A minibinder against YchK, change by change

The starting design is a 75-residue helical minibinder that lays its fourth helix across a largely hydrophobic face of the target, YchK, with its third helix alongside. All structures and binding effects described here come from computation, not experiment.

Target sequence: MKLGLALSGGAARALAHIGVIEVLEREGIGIDMVTGTSMGAIVGAAFARGVPVEDIKAEALDLTWRSLLPLVDLNPFQTSGIIGARNIRKKLKSIIGDLDFKELKMPFACVATDLISGEEVVFKSGSVLDAVLASMSLPLVFKVPRVGRRYLVDGGISDPLPVVPLKELGADKIIAVNVLKNLGIDTSKKKSGQRKKAPNFLQVANQVIYIASAHLAEVGVKAADVAIEPDMGGIHLADFNMAAEAIQCGEKCAVDMLPQIRALLQR

Starting binder: MTRPEKVFNLSKEFAKELEKNPEKLDDELDFYDFMKEFLKKNGGEDFDFNEIARIIYLALVYLVNGEEEFDELFK

Backbone model:
């Protein structure tokens, strides 16, 4: 029996995946293969590489992952073009390494989106670094990455919770972690008359894209054997400063779901 | 016209409407409402979440990288 873990995208909310993994490891629940989309692919690749979860957690708490999502923490001069892409690639390499998929300690896949056709593109071989970079290619201040004749962008547009790719990898039973539950447009700040900081138009558009992704994630939730869906209510996409809270949300939800997970494993 | 061509063409027109109304990018609700009204007026009411997300993404490519780079994506 092969147990698979599918990790959704969700920017800062995806830090909750670290808490879920902590609980599964602490409880002796072995994961045989993993899939991820966008930020979930970063966590998934690090996990599949064998990075200790405490080291993944330490980097998240030190806010080092904030620089991977330029729309969240933009330096427009440094995050655009070839120079910006090289800086993000360096940071990603420091987290997940520069390995071929076959060198990982377990099967891993991540997903990107064909921007023109809308089709999901699943990566399960070749360069892990290149695949994860394609999976998280949102924002648009970078040139759209091209692989052959395809323009690839963030996988959250086609498959924000990659349960089907995990089944295709050979998983017999699937735990899916969805951090996009109840993501919506927050109108409370505008109604209260609170002065907003100057808007970043890329952040505004990206928020709406993530809301669309949240609806798509429900497909993966329904296809999983067990779904872990932390209540991320007060944690927004840009809230990397709330890493400890995000991890705790993931931890708490995973603990609450342990009876269902254990029942699944006895079948 | 194919479904991807329809998405591509509407993305370009949406970007042009955003250029005329740049304040719509100042707030998530205003942007969402503007996009919904645009789709309603232009025969895009039946687009699914994947298509809507791609329209937004492509419109951003137009606004940030310009029409020439945008047009190259579909060749």

The binder's fourth helix reaches both the target loop around Leu115 and the helical stretch from Phe201 to Leu216. Each variant is built on the incumbent, the best design so far. Changed residues always belong to the binder, and the partners they touch to the target.

The first variant combines Arg54→Ser and Leu73→Phe. Arg54 hydrogen-bonds to the backbone of target Leu115 and Ile116 and lies against Gly118 and Ile157; Leu73 touches Val144 and Tyr151. Were the binder to take on both, the predicted result would be a large loss of binding. No reliable placement emerges. Serine is probably too short to replace arginine's hydrogen bonds, though the bulkier phenylalanine may also contribute.

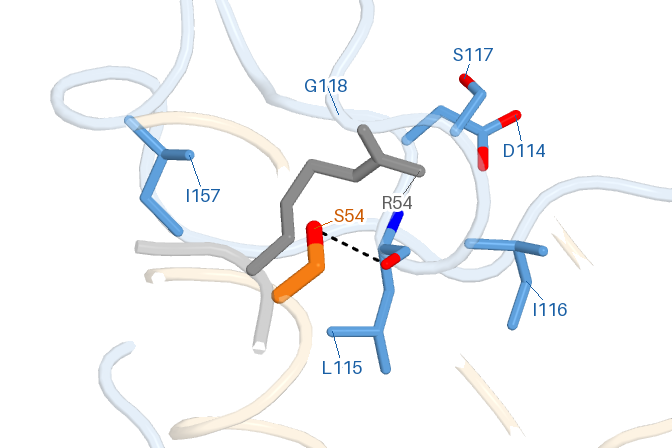
Arg54→Ser near target Leu115, Ile116 and Ile157, with the old side chain gray, the new one orange and target residues blue. Dashes in these pictures mark polar contacts in a single prediction; the text goes by what most predictions agree on, which may be fewer bonds.

Next come Leu25→Ile, Asp27→Pro and Tyr57→Lys. Leu25 touches target Phe201, and Asp27 forms a salt bridge with Lys190. Tyr57 nestles among Leu115, Leu138, Val153 and Ile157 and hydrogen-bonds to the Ser137 backbone. Predicted binding with these changes worsens sharply. Again the complex is too uncertain to read. A charge in tyrosine's greasy pocket is a plausible cause, as is proline's constraint on the loop.

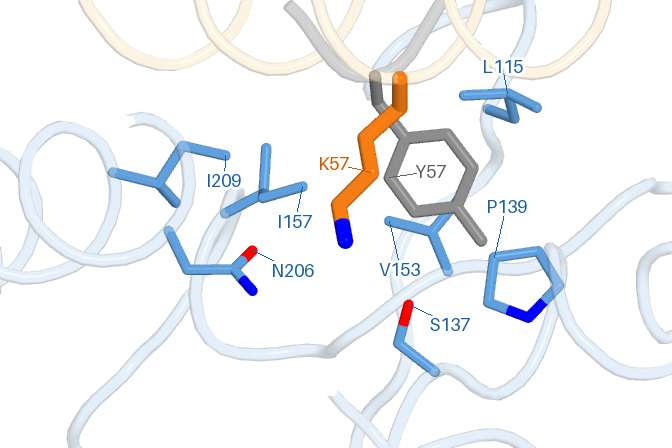
Tyr57→Lys beside target Leu115, Ser137, Val153 and Ile157.

The third variant pairs Phe49→Tyr with Ile52→Gln. Phe49 rests on target Ala212, His215 and Leu216, while Ile52 has no lasting partner. Judged against the incumbent, the variant's modelled hold is firmer, and it becomes the incumbent. Tyr49 keeps the same partners and Gln52 finds none. Elsewhere, binder Pro4, Phe8 and Tyr32 gain contacts with target Ser117, Ile116 and Val208, respectively. The binder may settle more snugly, but neither change can be credited alone.

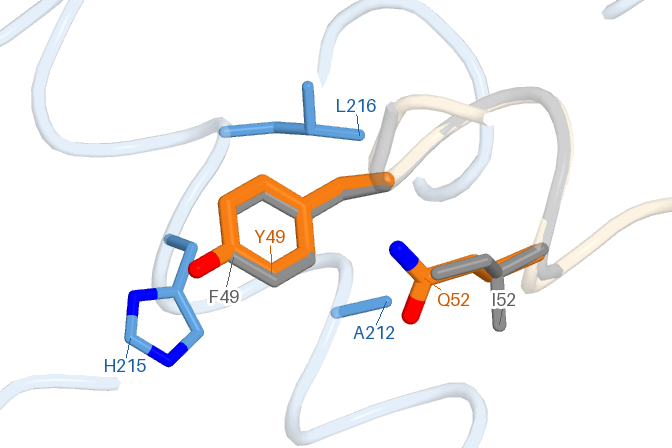
Phe49→Tyr and Ile52→Gln, with target Ala212, His215 and Leu216.

Asp27→Ser and Arg54→Ile follow. Asp27 now only grazes target Lys189 and Val204, while Arg54 retains its backbone hydrogen bonds. Once these changes are made, the binder is expected to grip far more loosely than the incumbent. Ser27 stays marginal. Ile54 still touches Gly118 and Ile157, but its side chain cannot hydrogen-bond, suggesting that packing alone is insufficient here.

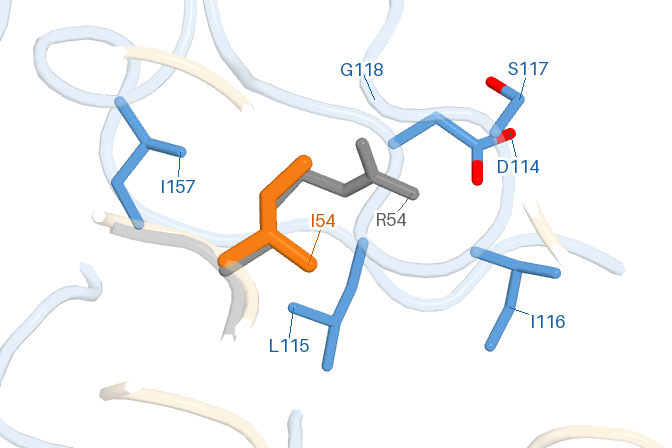
Arg54→Ile beside target Leu115, Ile116, Gly118 and Ile157.

The fifth variant carries Pro4→Glu, Tyr49→Asp and Asn65→Asp. Pro4 touches target Ile116 and Ser117, Tyr49 covers Ala212, His215 and Leu216, and Asn65 packs against Phe142 and hydrogen-bonds to its backbone. When you put these into the binder, predicted affinity falls. Glu4 and Asp49 keep their partners, and Asp49 even adds a hydrogen bond to His215. However, Asp65 disengages, and binder Phe8, Ile56 and Leu60 each lose a partner. Acidic groups probably suit these largely nonpolar surroundings poorly.

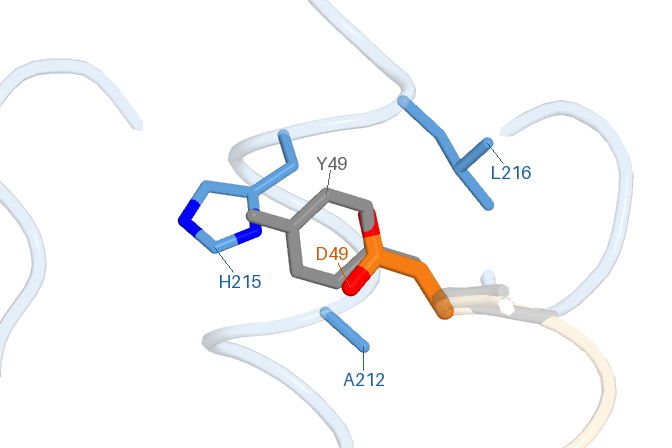
Tyr49→Asp next to target Ala212, His215 and Leu216.

Now consider Leu29→Lys and Leu60→Met. Leu29 leans on target Ile185, and Leu60 on Phe201, Leu202 and Ala205. With both in place, the binder is predicted to outperform the incumbent, and replaces it. Lys29 only brushes Ile185, while Met60 keeps leucine's partners. Flexible methionine may fit that hydrophobic patch better, and lysine may be comfortable facing water, but the contacts do not establish why.

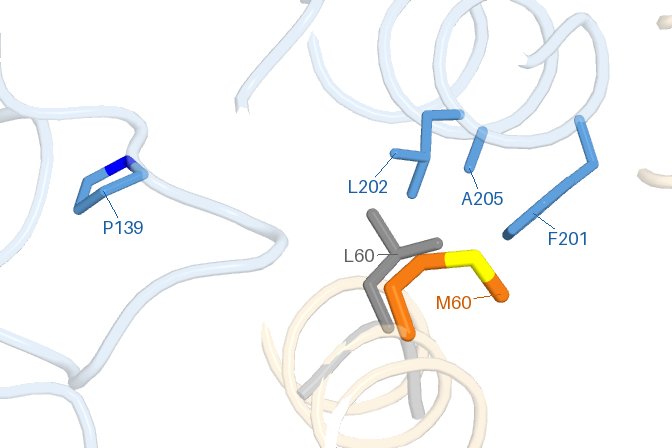
Leu60→Met with target Phe201, Leu202 and Ala205.

The seventh variant joins Asp27→Val to Tyr57→Lys. Asp27 skims target Val204; Tyr57 sits among Leu115, Leu138, Val153 and Ile209. Were the binder to adopt the pair, the computed result would be a loss of binding. Val27 remains peripheral. Lys57 keeps most partners but loses Leu138, and binder Asn65 loses a hydrogen bond to the target's Val141 backbone. Lysine's carbon chain can partly imitate a ring's packing, but burying its charge is probably costly.

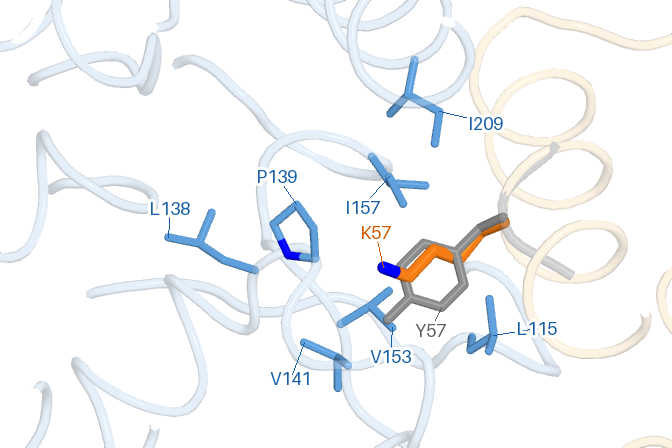
Tyr57→Lys among target Leu115, Leu138, Val153 and Ile209.

Asp27→Thr, Glu28→Ala and Phe31→Leu arrive together. Asp27 is still at the edge of target Val204, Glu28 touches Ile185, Val204 and Gln207, and Phe31 covers Val204, Ala205 and Val208. Modelled binding improves, and all three are carried forward. Thr27 remains marginal, Ala28 keeps Ile185 and Gln207, and Leu31 retains the ring's partners. Removing two charges beside a nonpolar surface may help, as may leucine's shape; their effects cannot be separated.

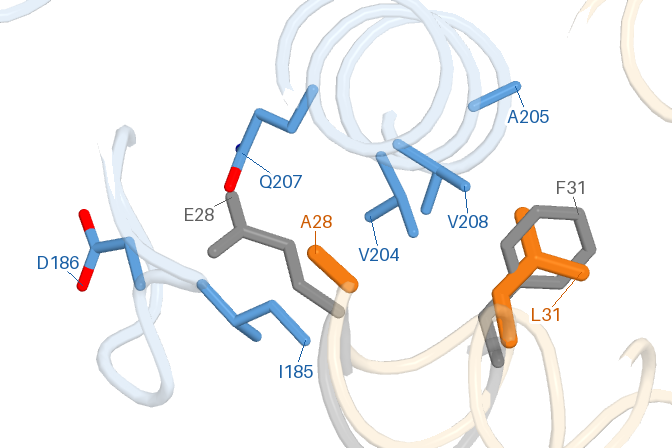
Glu28→Ala and Phe31→Leu against target Ile185, Val204, Ala205, Gln207 and Val208.

The ninth variant makes Phe8→Asn and Ala53→Ser. Phe8 touches target Ile116, and Ala53 touches Ile157. Against the incumbent, its predicted hold is looser. Asn8 disengages. Ser53 keeps Ile157 and adds Ile209, but binder Asn50 loses its hydrogen bond to the Ile157 backbone. A hydroxyl between two isoleucines may be unwelcome, and the missing aromatic ring could also matter.

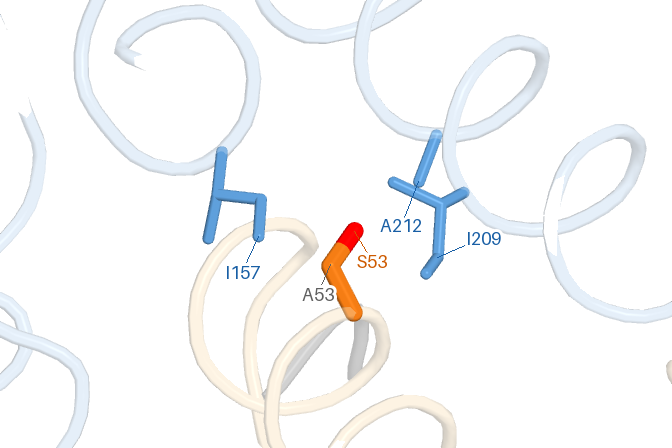
Ala53→Ser near target Ile157, Ile209 and Ala212.

Next are Phe8→Asp, Val64→Trp and Leu73→Ile. Phe8 rests on target Ile116, Val64 on Val141, Phe201 and Leu202, and Leu73 on Val144 and Tyr151. Once these are made, the expected grip is much looser than the incumbent's. Asp8 makes no lasting contact, and Ile73 trades Val144 for Ile116. Trp64 keeps Phe201 but otherwise shifts to Pro76 and Phe142, suggesting it is too large for valine's niche. Any of the three could contribute.

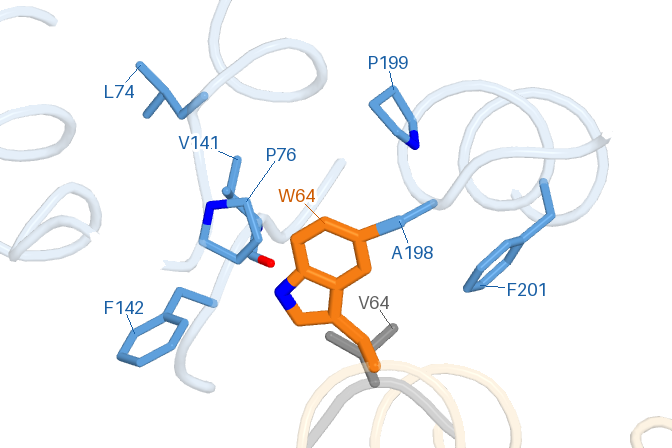
Val64→Trp amid target Pro76, Val141, Phe142 and Phe201.

The eleventh variant combines Leu31→Arg, Glu69→Tyr and Phe74→Leu. Leu31 lies on target Val204, Ala205 and Val208, Glu69 grazes Phe142 and Lys143, and Phe74 touches Ile116. When you introduce these, computed affinity falls steeply. Tyr69 has no steady partner, and Leu74 scarcely reaches Ile116. Arg31 gains a hydrogen bond to the Phe201 backbone but loses Val208, probably a poor exchange for bringing charge onto a hydrophobic helix face.

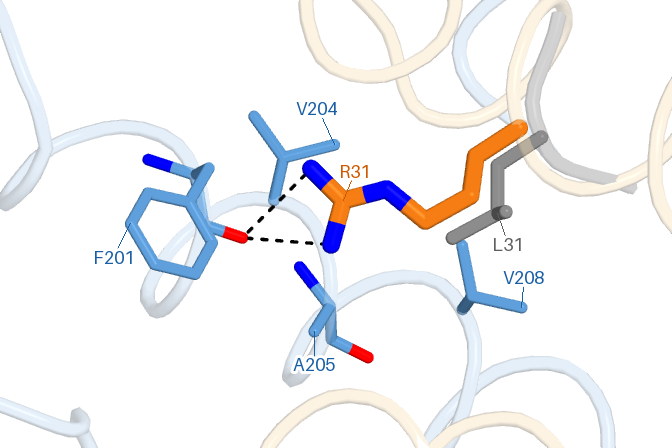
Leu31→Arg against target Phe201, Val204, Ala205 and Val208.

Then come Pro4→Ile, Arg54→Glu and Leu73→Thr. Pro4 touches target Ser117, Arg54 bonds to the Leu115 and Ile116 backbone, and Leu73 meets Val144 and Tyr151. With these in place, the binder is predicted to underperform the incumbent by a wide margin. No dependable bound arrangement is found. Glutamate cannot donate hydrogen bonds as arginine does, a likely cost, though the other changes may add to it.

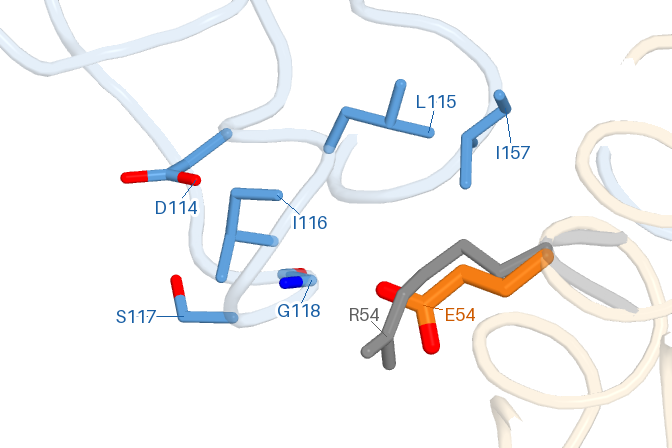
Arg54→Glu near target Leu115, Ile116, Gly118 and Ile157.

The thirteenth variant pairs Asp26→Asn with Val61→Tyr. Asp26 only brushes target Asn200 and Val204, and Val61 now only brushes Val144. Were the binder to take these on, predicted binding would be essentially unchanged, so the incumbent stays. Asn26 remains marginal. Tyr61 reaches Phe142, while binder Asn65 loses that partner and Phe8 loses Ile116. Gains and losses may simply cancel.

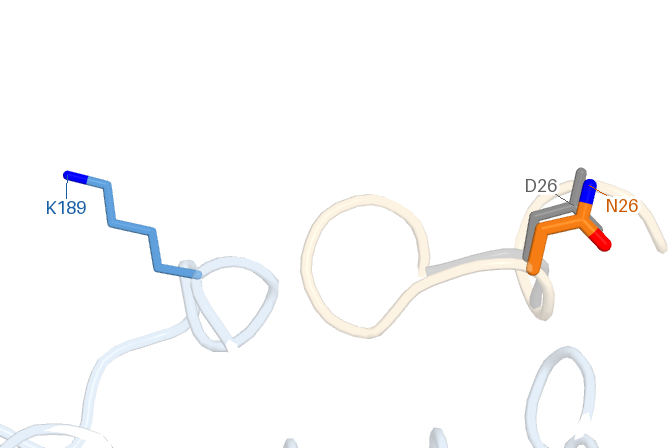
Asp26→Asn with target Lys189.

Glu69→Tyr and Phe74→Leu now appear on their own. Glu69 skims target Phe142 and Lys143, and Phe74 rests on Ile116. Modelled binding holds about level, and the incumbent is retained. Tyr69 packs against Lys143 and hydrogen-bonds to the Val144 backbone, while Leu74 largely withdraws from Ile116. Because this pair is tolerated, Leu31→Arg probably drove the eleventh variant's large loss.

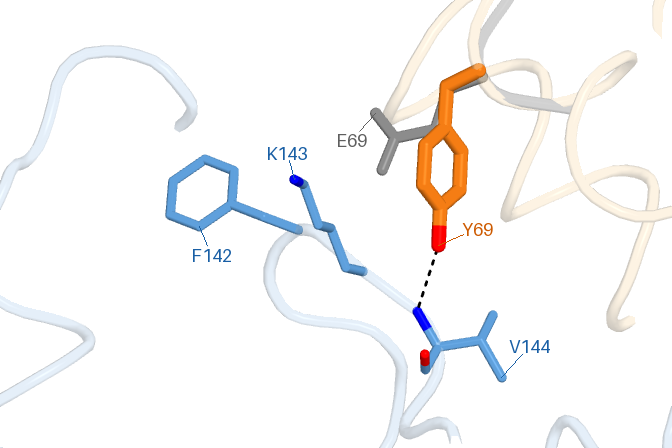
Glu69→Tyr beside target Phe142, Lys143 and Val144.

Another variant makes Leu25→Ile and Leu73→Ile. Leu25 touches target Phe201, and Leu73 touches Val144 and Tyr151. Compared with the incumbent, its predicted hold is looser. Ile25 keeps Phe201, but binder Val64 loses it, and Ile73 again swaps Val144 for Ile116. Isoleucine branches closer to the backbone than leucine, which may disturb helix packing at either position.

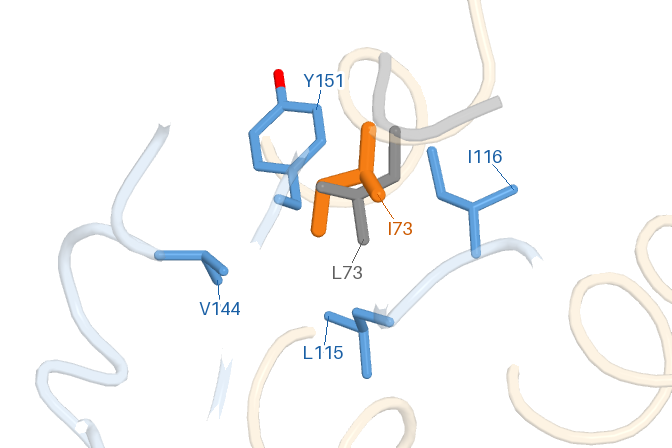
Leu73→Ile among target Leu115, Ile116, Val144 and Tyr151.

The best design overall is the eighth variant, carrying Asp27→Thr, Glu28→Ala, Leu29→Lys, Phe31→Leu, Phe49→Tyr, Ile52→Gln and Leu60→Met. Its interface is confidently modelled, and it is predicted to bind far better than the start.

Final binder: MTRPEKVFNLSKEFAKELEKNPEKLDTAKDLYDFMKEFLKKNGGEDFDYNEQARIIYLAMVYLVNGEEEFDELFK

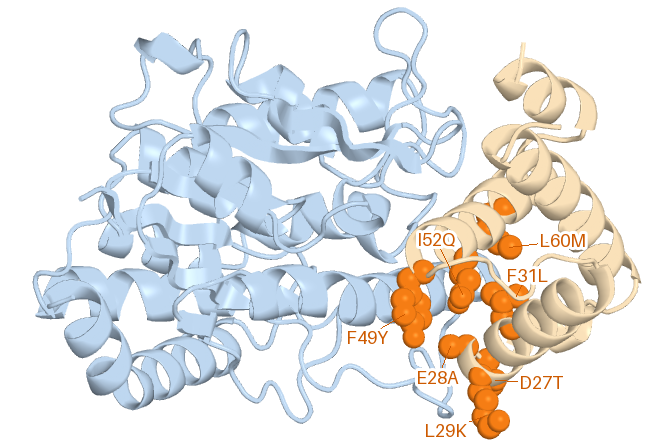
The final complex, with the target pale blue, the binder pale orange and side chains that differ from the start as orange spheres.

The predictions favor a broad hydrophobic interface secured by hydrogen bonds to the target's backbone. Binder Arg54 and Asn50 supply those bonds around target Leu115 to Gly118 and Ile157, and every variant replacing Arg54 fares far worse, though always with other changes. The target's Phe201 to Ile209 face suits nonpolar binder side chains: Leu25, Leu31, Ile56, Met60 and a compact Val64. The predictions also favor aromatic rings at binder positions 49 and 57, a small nonpolar Ala53, and Leu73 against target Val144 and Tyr151. Binder positions 26, 61, 69 and 74 appear more forgiving, and the starting salt bridge from position 27 appears dispensable.

What the predictions disfavor, mostly on evidence from combined changes, is charge at binder positions 31, 49 or 57, polar replacements for Phe8, great bulk at 64, and giving up Arg54's hydrogen bonds. An added hydrogen bond does not appear to compensate for placing a charge on this target's hydrophobic surface.